# Edits to an antibody Fv modelled against a Methanoculleus peptidase domain protein

The target is a peptidase domain protein from Methanoculleus, possibly a single domain of it.

Target sequence: MCNIAPEEDIPENDMGIRAIYLIQQGETHYHNTYAPPGSSTLFVNLDWFIPQQSLTLKIISPSGSTYAYYHDTDLDGHKDAQIRTWIPSPKAGTWQFQVYGEIVRGTQDYTFEATAE

Starting Fv, numbered sequentially along each chain: VH: DVQLQESGPSLVKPSQTLSLTCSVTGDSITNYDWSWIRKFPGNRLEYMGYVDYDDYTYYNPSLKSRISITRDTSKNQYYLDLNSVTTEDTATYYCANDHRGYWGQGTLVTVSA VL: DIVLTQSPATLSVTPGNSVSLSCRASQSIYKVLHWYQQKSHESPRLLIKYASLLMSGIPSRFRGRGRGTRFRLSINSVETEDFGMYFCQQLLDDLRTFGGGTKLEIK

Computed backbone of the complex, before any changes:
């Protein structure tokens, strides 16, 4: 499921301090997440908040192969400044997430999380 | 730590130009947008405009004929000029990087004969 | 212009009770909304950015939620230092606009 809930109030569930990253036009940031053997799902959430700007997400499997490559609209057909997806039964090992500033005016805040269960 | 500080006159006569300086420390004004915002008596906030990292300016259409925002990157300062002021321009003026949440302390400017 | 309507205009509360402040936008602003606190003789203090991201140093009793056109700021168990003005701001447009404010005062 990659859709955002309807226009009702849907708060973030995590009240802790979140890492906020700053990205510029044409810049690539790398995030790594280890998926233990036997993980059922690897959840991925990229949010940059401002719909006029565009980040992309490339997902590299532990084998080094490109698993997926997403633009803002690729999953839900809307430019809503987020990419939320999951990987079922992810291969064990280190997954790499490449966040790219495709259309960025100045410097753009974003949050990124990837969590294996 | 990023700090912003407004400076300029506290009293301006009608029809004159209101000129303010924002001095920024802890970050470069060549990053992000840098804004002027004012608060009128009665707690109404009005966005005036910004100058961005690439020297592009945006002005509130209601002020566009009277406002100029400029910068001097060698001094790490940016400026507000508001022409032809009236008593309705009496307000506390703030410089701010509102996307990042940095605001100056504000300076009260009174327009009075 | 994107109009932000805050309600109520004034909210009287006894410390220890919880409150919720409302901000409504005249059109969708996605999550591009900031919440500020402003006490007398101080500059605005950013509490929450992008509707729900709590700023460092802001007590966890503050919580923001919403997207689209309806947004709320909640304060769980109000403390005496929380009294003052609260403003919402949309930053979706270059012409950023503010709500008219909610005054939080002691009952």
């Amino acid at each position: 499921m990659c859709n955002i809930a309807p226009e009702e109030d849907i708060p973030e569930n995590d009240m802790g301090i979140r890492a906020i990253y700053l990205i510029q036009q044409g810049e690539t940031h790398y995030h790594n997440t280890y998926a233990p053997p036997g993980s059922s799902t690897l959840f991925v959430n990229l949010d940059w908040f401002i719909p006029q700007q565009s980040l992309t997400l490339k997902i590299i499997s532990p084998s080094g192969s490109t698993y997926a490559y997403y633009h803002d609209t690729d999953l839900d057909g809307h430019k809503d400044a987020q990419i939320r997806t999951w990987i079922p039964s992810p291969k064990a090992g280190t997954w790499q997430f490449q966040v790219y500033g495709e259309i960025v005016r100045g410097t753009q805040d974003y949050t990124f999380e990837a969590t294996a269960e | 730590d990023v700090q912003l500080q407004e400076s300029g006159p506290s009293l301006v006569k009608p029809s004159q130009t209101l000129s303010l300086t924002c001095s920024v420390t802890g970050d470069s004004i060549t990053n992000y947008d840098w804004s002027w915002i004012r608060k009128f008596p009665g707690n109404r906030l009005e966005y005036m405009g910004y100058v961005d990292y690439d020297d592009y300016t945006y002005y509130n259409p209601s002020l566009k004929s009277r406002i100029s925002i400029t910068r001097d990157t060698s001094k790490n300062q940016y400026y507000l000029d508001l022409n032809s002021v009236t008593t309705e321009d009496t307000a506390t003026y703030y410089c701010a990087n509102d996307h990042r949440g940095y605001w100056g302390q504000g300076t009260l400017v009174t327009v009075s004969a | 212009d994107i109009v932000l309507t805050q309600s109520p205009a004034t909210l009287s509360v006894t410390p220890g009770n919880s409150v919720s402040l409302s901000c409504r936008a005249s059109q969708s602003i996605y999550k591009v909304l900031h919440w500020y606190q402003q006490k007398s003789h101080e500059s605005p203090r950013l509490l929450i950015k992008y509707a729900s991201l709590l700023m460092s140093g802001i007590p966890s009793r503050f919580r923001g939620r919403g997207r689209g056109t309806r947004f709320r700021l909640s304060i769980n168990s109000v403390e005496t230092e929380d009294f003052g003005m609260y403003f919402c701001q949309q930053l979706l447009d270059d012409l950023r606009t503010f709500g008219g404010g909610t005054k939080l005062e002691i009952k």

All structures are computed models, and every effect on binding is a prediction rather than a measurement.

## 1. Heavy R100I / light L92K

Introducing heavy R100I / light L92K is predicted to decrease affinity for the target. In the starting design, heavy Arg100 (CDR-H3) only grazes target Leu22 and Asp109, while light Leu92 (CDR-L3) rests on target Pro51 and hydrogen-bonds to Gln52 through its backbone. The variant has no reliable pose. Lysine may suit the proline ring less well than leucine does, but the edits cannot be separated.

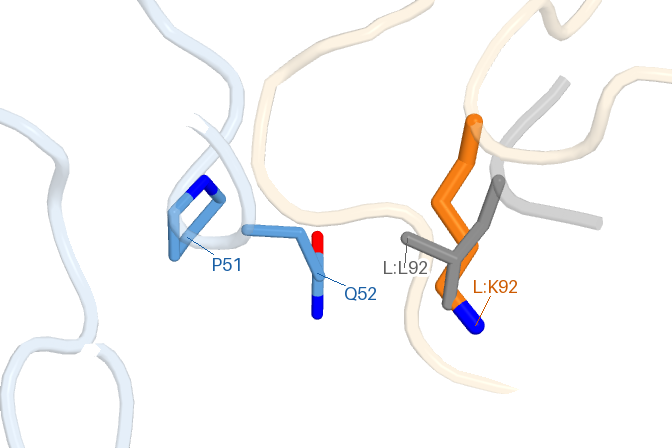
Light L92K near target Pro51 and Gln52, with the old side chain gray, the new one orange and target residues blue. Here and below, any dashes link polar atoms that lie close in one sampled model; some don't hold up in repeat predictions, and the text doesn't count them.

## 2. Heavy Y53Q / light Y30M/V32F/L53F

The heavy Y53Q / light Y30M/V32F/L53F variant is predicted to bind less avidly than the running best. Heavy Tyr53 (CDR-H2) lies against target Arg105 and Gly106. Light Tyr30 and Val32 (CDR-L1) and Leu53 (CDR-L2) cover target Pro51, Ile50 and Phe49, respectively. The new residues cannot be placed with confidence, though removing rings and enlarging aliphatic side chains plausibly spoils the fit.

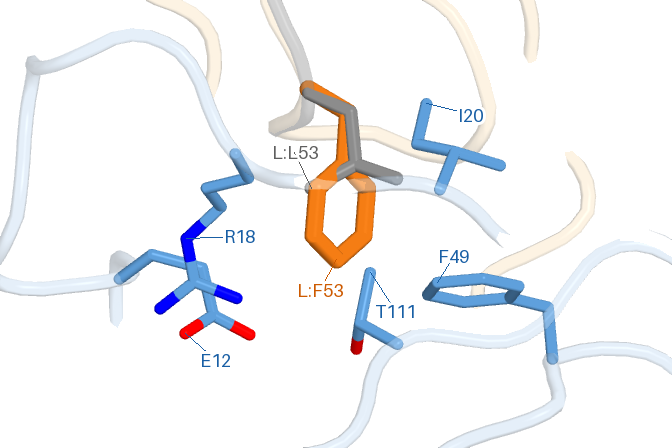
Light L53F, laid onto the earlier pose, near target Arg18, Ile20 and Phe49.

## 3. Light L53Y

Against the target, light L53Y makes for a worse predicted binder. Leu53 sits against target Phe49, and with tyrosine the model settles on no clear pose. This single edit suggests that the site prefers a compact aliphatic group to a larger, rigid ring, consistent with the preceding variant containing Phe53.

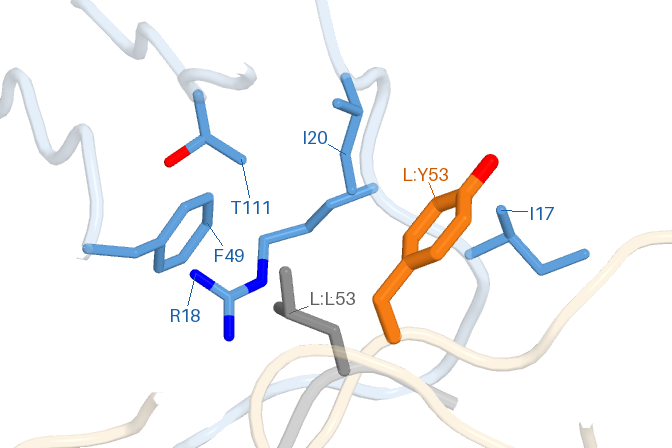
Light L53Y near target Ile17, Arg18, Ile20 and Phe49.

## 4. Heavy N31R/H99N

Introducing heavy N31R/H99N is predicted to increase affinity, and both edits enter the running best. In CDR-H1, Asn31 has no stable contact, whereas the longer Arg31 just reaches target Gln24 and Thr107. In CDR-H3, His99 brushes target Ile50, and Asn99 brushes Asp109 instead.

Light Leu53 gains contact with target Ile20, but light Leu92 loses its backbone bond to Gln52, and light Arg96 approaches the like-charged target Arg105. These mixed changes do not clearly explain the gain.

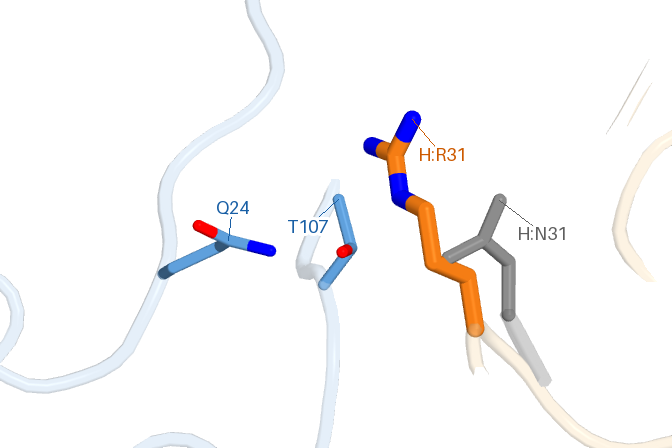
Heavy N31R near target Gln24 and Thr107.

## 5. Heavy Y50F

The heavy Y50F variant is expected to bind about as well as the running best and is not kept. Tyr50 (CDR-H2) hydrogen-bonds to target Arg105 in the starting design but meets it only lightly in the running best. Phe50 lies against the same arginine, so the hydroxyl appears dispensable here.

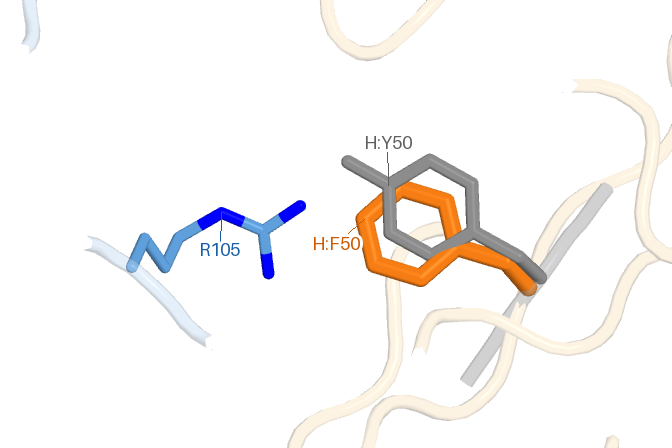
Heavy Y50F beside target Arg105.

## 6. Heavy D52V / light Y50M/L53M/L92T

Against the target, heavy D52V / light Y50M/L53M/L92T makes for a much worse predicted binder. Heavy Asp52 (CDR-H2) forms a salt bridge with target Arg105, which valine cannot do. Light Tyr50 (CDR-L2) contacts target Phe49 and Asp109, light Leu53 contacts Ile20 and Phe49, and light Leu92 skims Pro51 and Gln52. No dependable pose emerges, perhaps because charge pairing and hydrophobic fit are disturbed together.

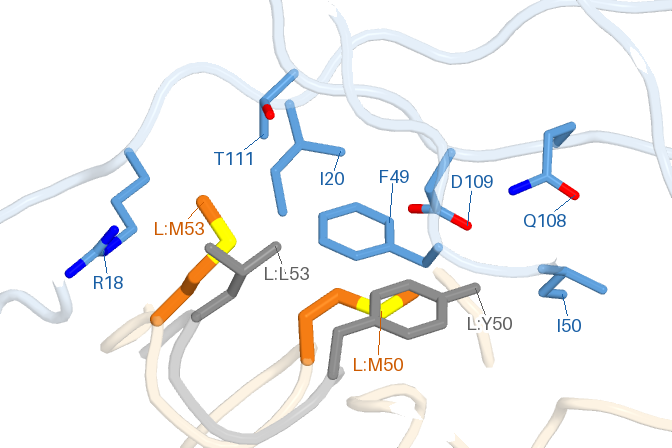
Light Y50M and L53M near target Ile20, Phe49, Ile50 and Asp109.

## 7. Heavy D33N / light Y30Q/S52L/L53H

Introducing heavy D33N / light Y30Q/S52L/L53H is predicted to decrease affinity sharply. Heavy Asp33 (CDR-H1) loses the charge that pairs with target Arg105. More polar residues replace light Tyr30, at target Pro51, and light Leu53, at Ile20 and Phe49; light Ser52 (CDR-L2) has no steady contact to lose. The variant's pose is uncertain, and either the lost charge or the reduced hydrophobicity could contribute.

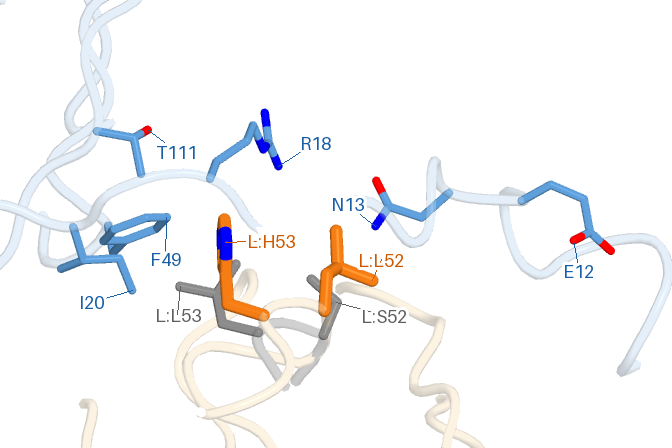
Light S52L and L53H near target Asn13, Ile20 and Phe49.

## 8. Light L91K

The light L91K variant is predicted to bind more avidly than the running best, which it replaces. Leu91 (CDR-L3) makes no consistent contact and Lys91 only grazes target Ile50, but the binder shifts on the target.

Heavy Asp33 and Asp52 give up their salt bridges to target Arg105, and heavy Tyr32 leaves Thr107. Asp33 now lies against target Gly106 and hydrogen-bonds to both the backbone and side chain of Thr107. The benefit probably comes from this rearrangement, although the contacts do not show how lysine brings it about.

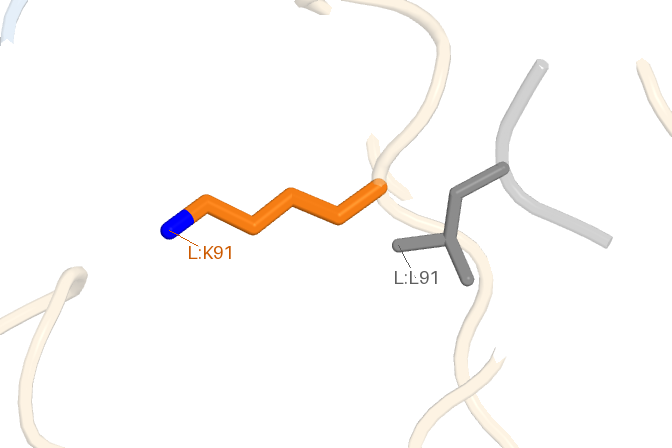
Light L91K, with no target residue close enough to be drawn.

## 9. Heavy Y32R / light S52G

Against the target, heavy Y32R / light S52G makes for a worse predicted binder. Heavy Tyr32 (CDR-H1) hydrogen-bonds to target Glu7 and covers Leu22, whereas Arg32 only brushes Leu22, Gln24 and Thr107. Light Ser52 skims target Asn13, while Gly52 forms a backbone-to-backbone hydrogen bond with Met15.

In the shifted pose, heavy Arg31 gains a backbone bond to target Gln24 and light Leu53 reaches Met15. However, heavy Asp33 loses its packing and side-chain bond with Thr107, heavy Asn99 leaves Leu22, and light Lys31 nears the like-charged target Arg84. These costs apparently outweigh the gains.

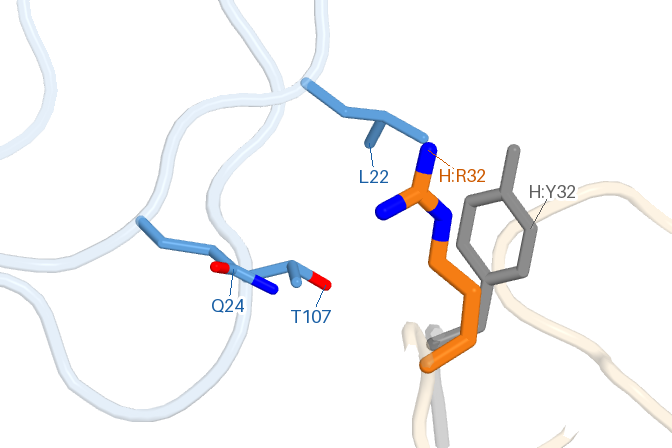
Heavy Y32R near target Leu22, Gln24 and Thr107, with the old binder laid onto the new pose.

## 10. Heavy R31I/D33S/Y50G / light D94E

Introducing heavy R31I/D33S/Y50G / light D94E is predicted to decrease affinity. Salt bridges from heavy Arg31 to target Glu7 and from light Asp94 (CDR-L3) to target Arg105 disappear. Heavy Ser33 keeps only a faint contact with Thr107, and Gly50 loses the tyrosine's light contact with Arg105. The pose shifts, bringing heavy Asp52 and Tyr56 to Arg105, but this evidently does not replace the lost polar interactions.

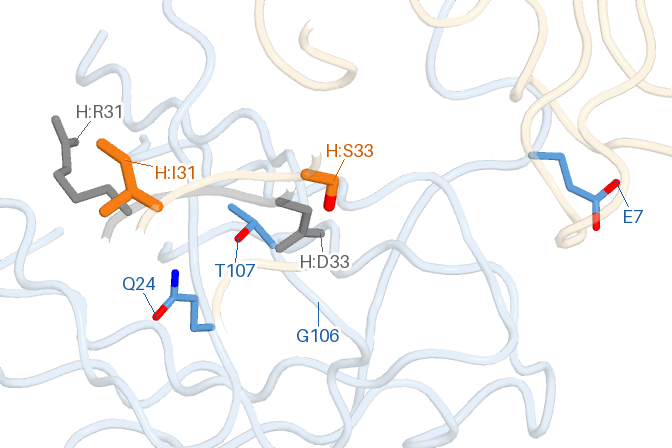
Heavy R31I and D33S near target Glu7, Gln24, Gly106 and Thr107.

## 11. Heavy D33W / light Y50F

The heavy D33W / light Y50F variant is predicted to bind far less avidly than the running best. Tryptophan puts a large ring where heavy Asp33 fits against target Gly106 and Thr107. Phenylalanine removes the hydroxyl of light Tyr50, which now hydrogen-bonds to target Asp109. The model finds no convincing pose, and crowding, lost hydrogen bonds or both may be responsible.

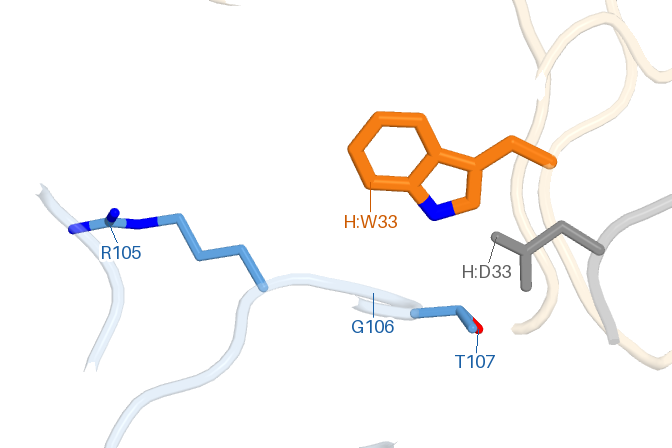
Heavy D33W near target Arg105, Gly106 and Thr107.

## 12. Heavy R31Y / light M55W

Against the target, heavy R31Y / light M55W makes for a worse predicted binder. Heavy Tyr31 cannot reproduce the arginine's salt bridge to target Glu7 and only grazes Gln24. Light Met55 (CDR-L2) brushes target Glu8, whereas Trp55 rests on Ile20 in a shifted pose. The added hydrophobic contact seems insufficient to offset the lost charge pair and the movement.

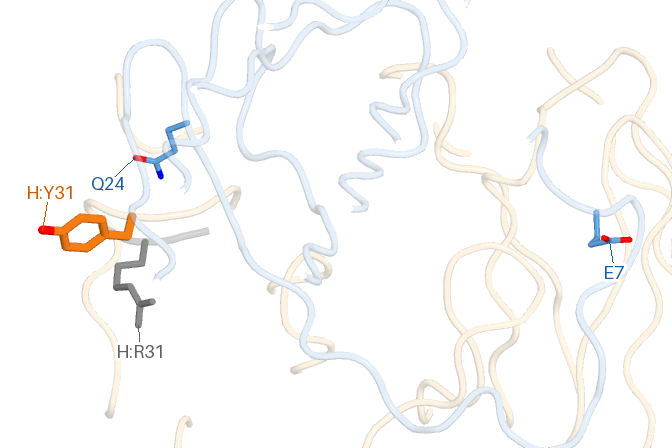
Heavy R31Y near target Glu7 and Gln24.

## 13. Heavy Y32I/D33F

Introducing heavy Y32I/D33F is predicted to decrease affinity greatly. Ile32 retains contact with target Leu22 but not the hydrogen bond to Glu7. Phe33 scarcely meets Thr107 and cannot accept the aspartate's hydrogen bonds. As the pose shifts, heavy Asn99 loses its contacts with Leu22 and Thr107, including a bond to the Thr107 backbone. A new bond from light Tyr30 to target Gln52 appears to be little compensation.

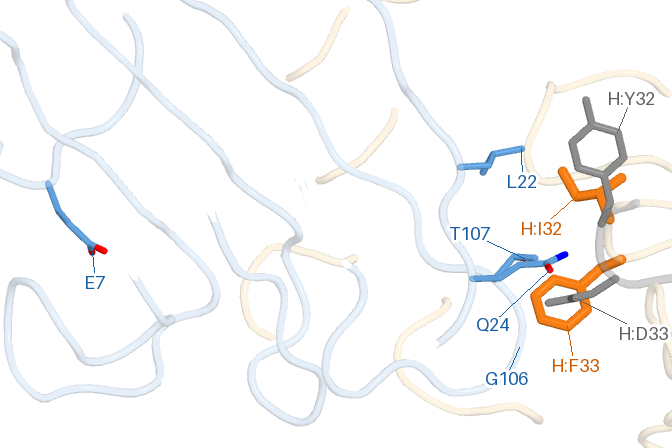
Heavy Y32I and D33F near target Glu7, Leu22, Gly106 and Thr107.

## 14. Heavy Y32R/R100Y

The heavy Y32R/R100Y variant is expected to bind about as well as the running best and is not carried forward. Arg32 lacks the bond to target Glu7 but this time lies against Leu22. Tyr100 also settles on Leu22, where Arg100 only skims Glu7, Glu8 and Leu22. The pose shifts, and heavy Arg31 gains a backbone bond to target Gln24. The ring at position 100 may offset a cost at position 32, though neither edit is tested alone.

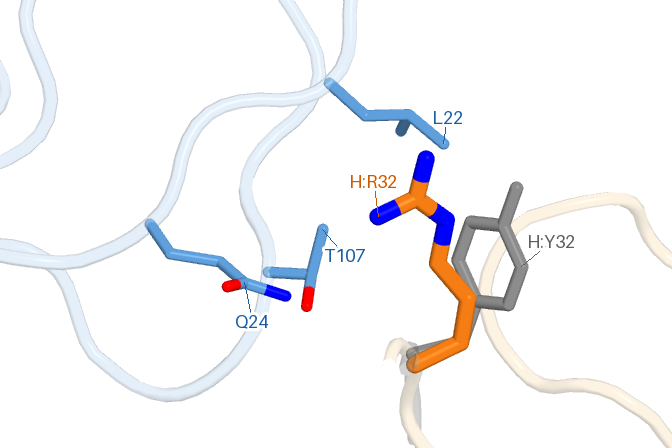
Heavy Y32R near target Leu22, Gln24 and Thr107, with the old binder laid onto the new pose.

## 15. Heavy D33H

Against the target, heavy D33H makes for a much worse predicted binder. His33 makes only marginal contact with target Thr107, losing the aspartate's hydrogen bonds and its fit against Gly106. The pose shifts, and heavy Asn99 again leaves Leu22 and Thr107. This isolated edit suggests that a small carboxylate anchors the target loop and helps position Asn99, consistent with the poorer predictions for variants containing Asn, Ser, Trp or Phe here.

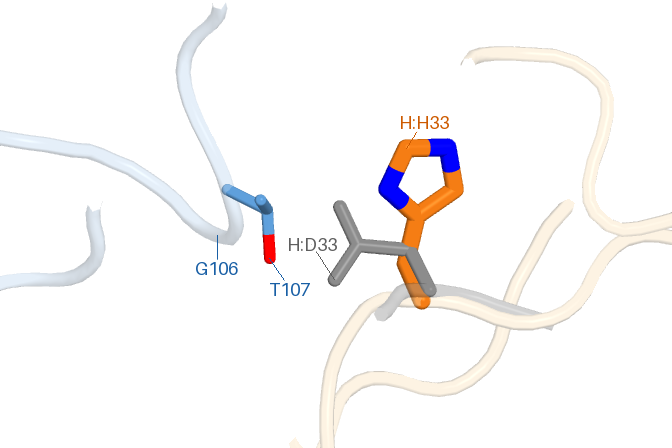
Heavy D33H near target Gly106 and Thr107.

## 16. Heavy D52T/D55G/R100F / light D93S

Introducing heavy D52T/D55G/R100F / light D93S is predicted to increase affinity, and all these edits enter the running best. Heavy Thr52 fits against target Gly106, which Asp52 only brushes. Heavy Phe100 covers target Leu22, replacing the arginine's glancing contacts, and heavy Arg31 gains a backbone bond to Gln24. Heavy position 55 (CDR-H2) and light position 93 (CDR-L3) have no stable contact before or after. Closer packing is a plausible explanation, but no single edit can be credited.

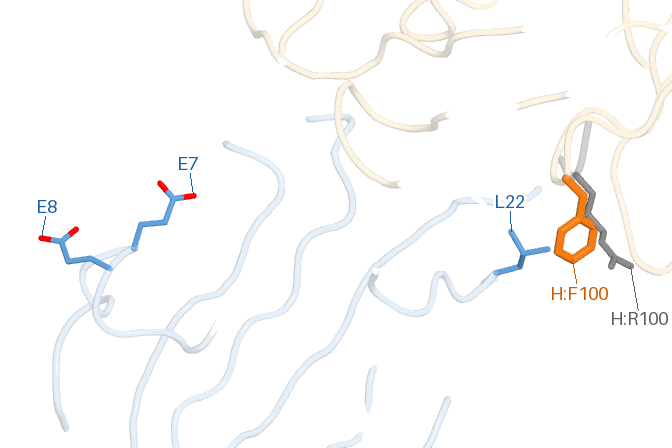
Heavy R100F near target Glu7, Glu8 and Leu22.

## Final design

The best design overall carries heavy N31R/D52T/D55G/H99N/R100F and light L91K/D93S. It is predicted to bind far better than the starting design, with moderate confidence in the modelled interface.

Final sequence: VH: DVQLQESGPSLVKPSQTLSLTCSVTGDSITRYDWSWIRKFPGNRLEYMGYVTYDGYTYYNPSLKSRISITRDTSKNQYYLDLNSVTTEDTATYYCANDNFGYWGQGTLVTVSA VL: DIVLTQSPATLSVTPGNSVSLSCRASQSIYKVLHWYQQKSHESPRLLIKYASLLMSGIPSRFRGRGRGTRFRLSINSVETEDFGMYFCQQKLSDLRTFGGGTKLEIK

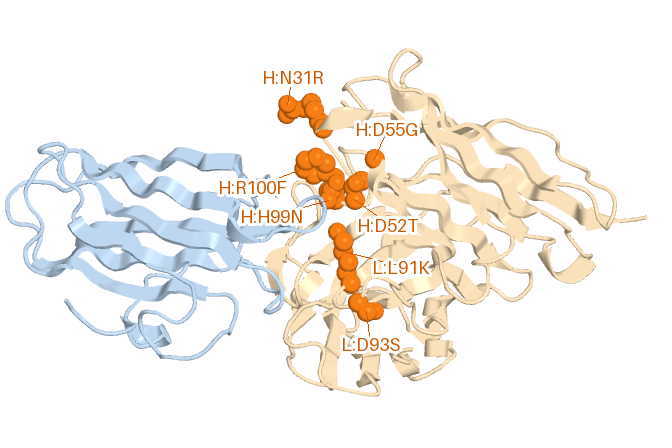
The final complex, with the target pale blue, the binder pale orange and side chains that differ from the start shown as orange spheres.

## What the predictions favor

On the heavy chain, the predictions favor small polar side chains at the target's Gly106–Thr107 loop: Asp33 and Asn99 supply hydrogen bonds, with Thr52 and Tyr53 packed alongside. Target Leu22, on a strand, accommodates the rings of heavy Tyr32 and Phe100, although the evidence for Phe100 comes from combined edits. Heavy Arg31 bonds to target Gln24 through its backbone; its earlier salt bridge to Glu7 is not a feature of the final interface.

On the light chain, the predictions favor hydrophobic cover for the target's loops: Tyr30 at Pro51, Val32 at Phe49 and Ile50, Leu53 at Ile20 and Phe49, and Leu54 at Ile17. Target Asp109 takes a salt bridge from framework Lys49 and a hydrogen bond from Tyr50. Light Lys91 is favored as well, apparently for its effect on the pose.

The clearest things to avoid are replacing heavy Asp33, especially with a ring, and putting an aromatic residue at light position 53. Salt bridges to target Arg105 appear negotiable, since the predictions favor a pose that trades those of heavy Asp33 and Asp52 for hydrogen bonds to Thr107.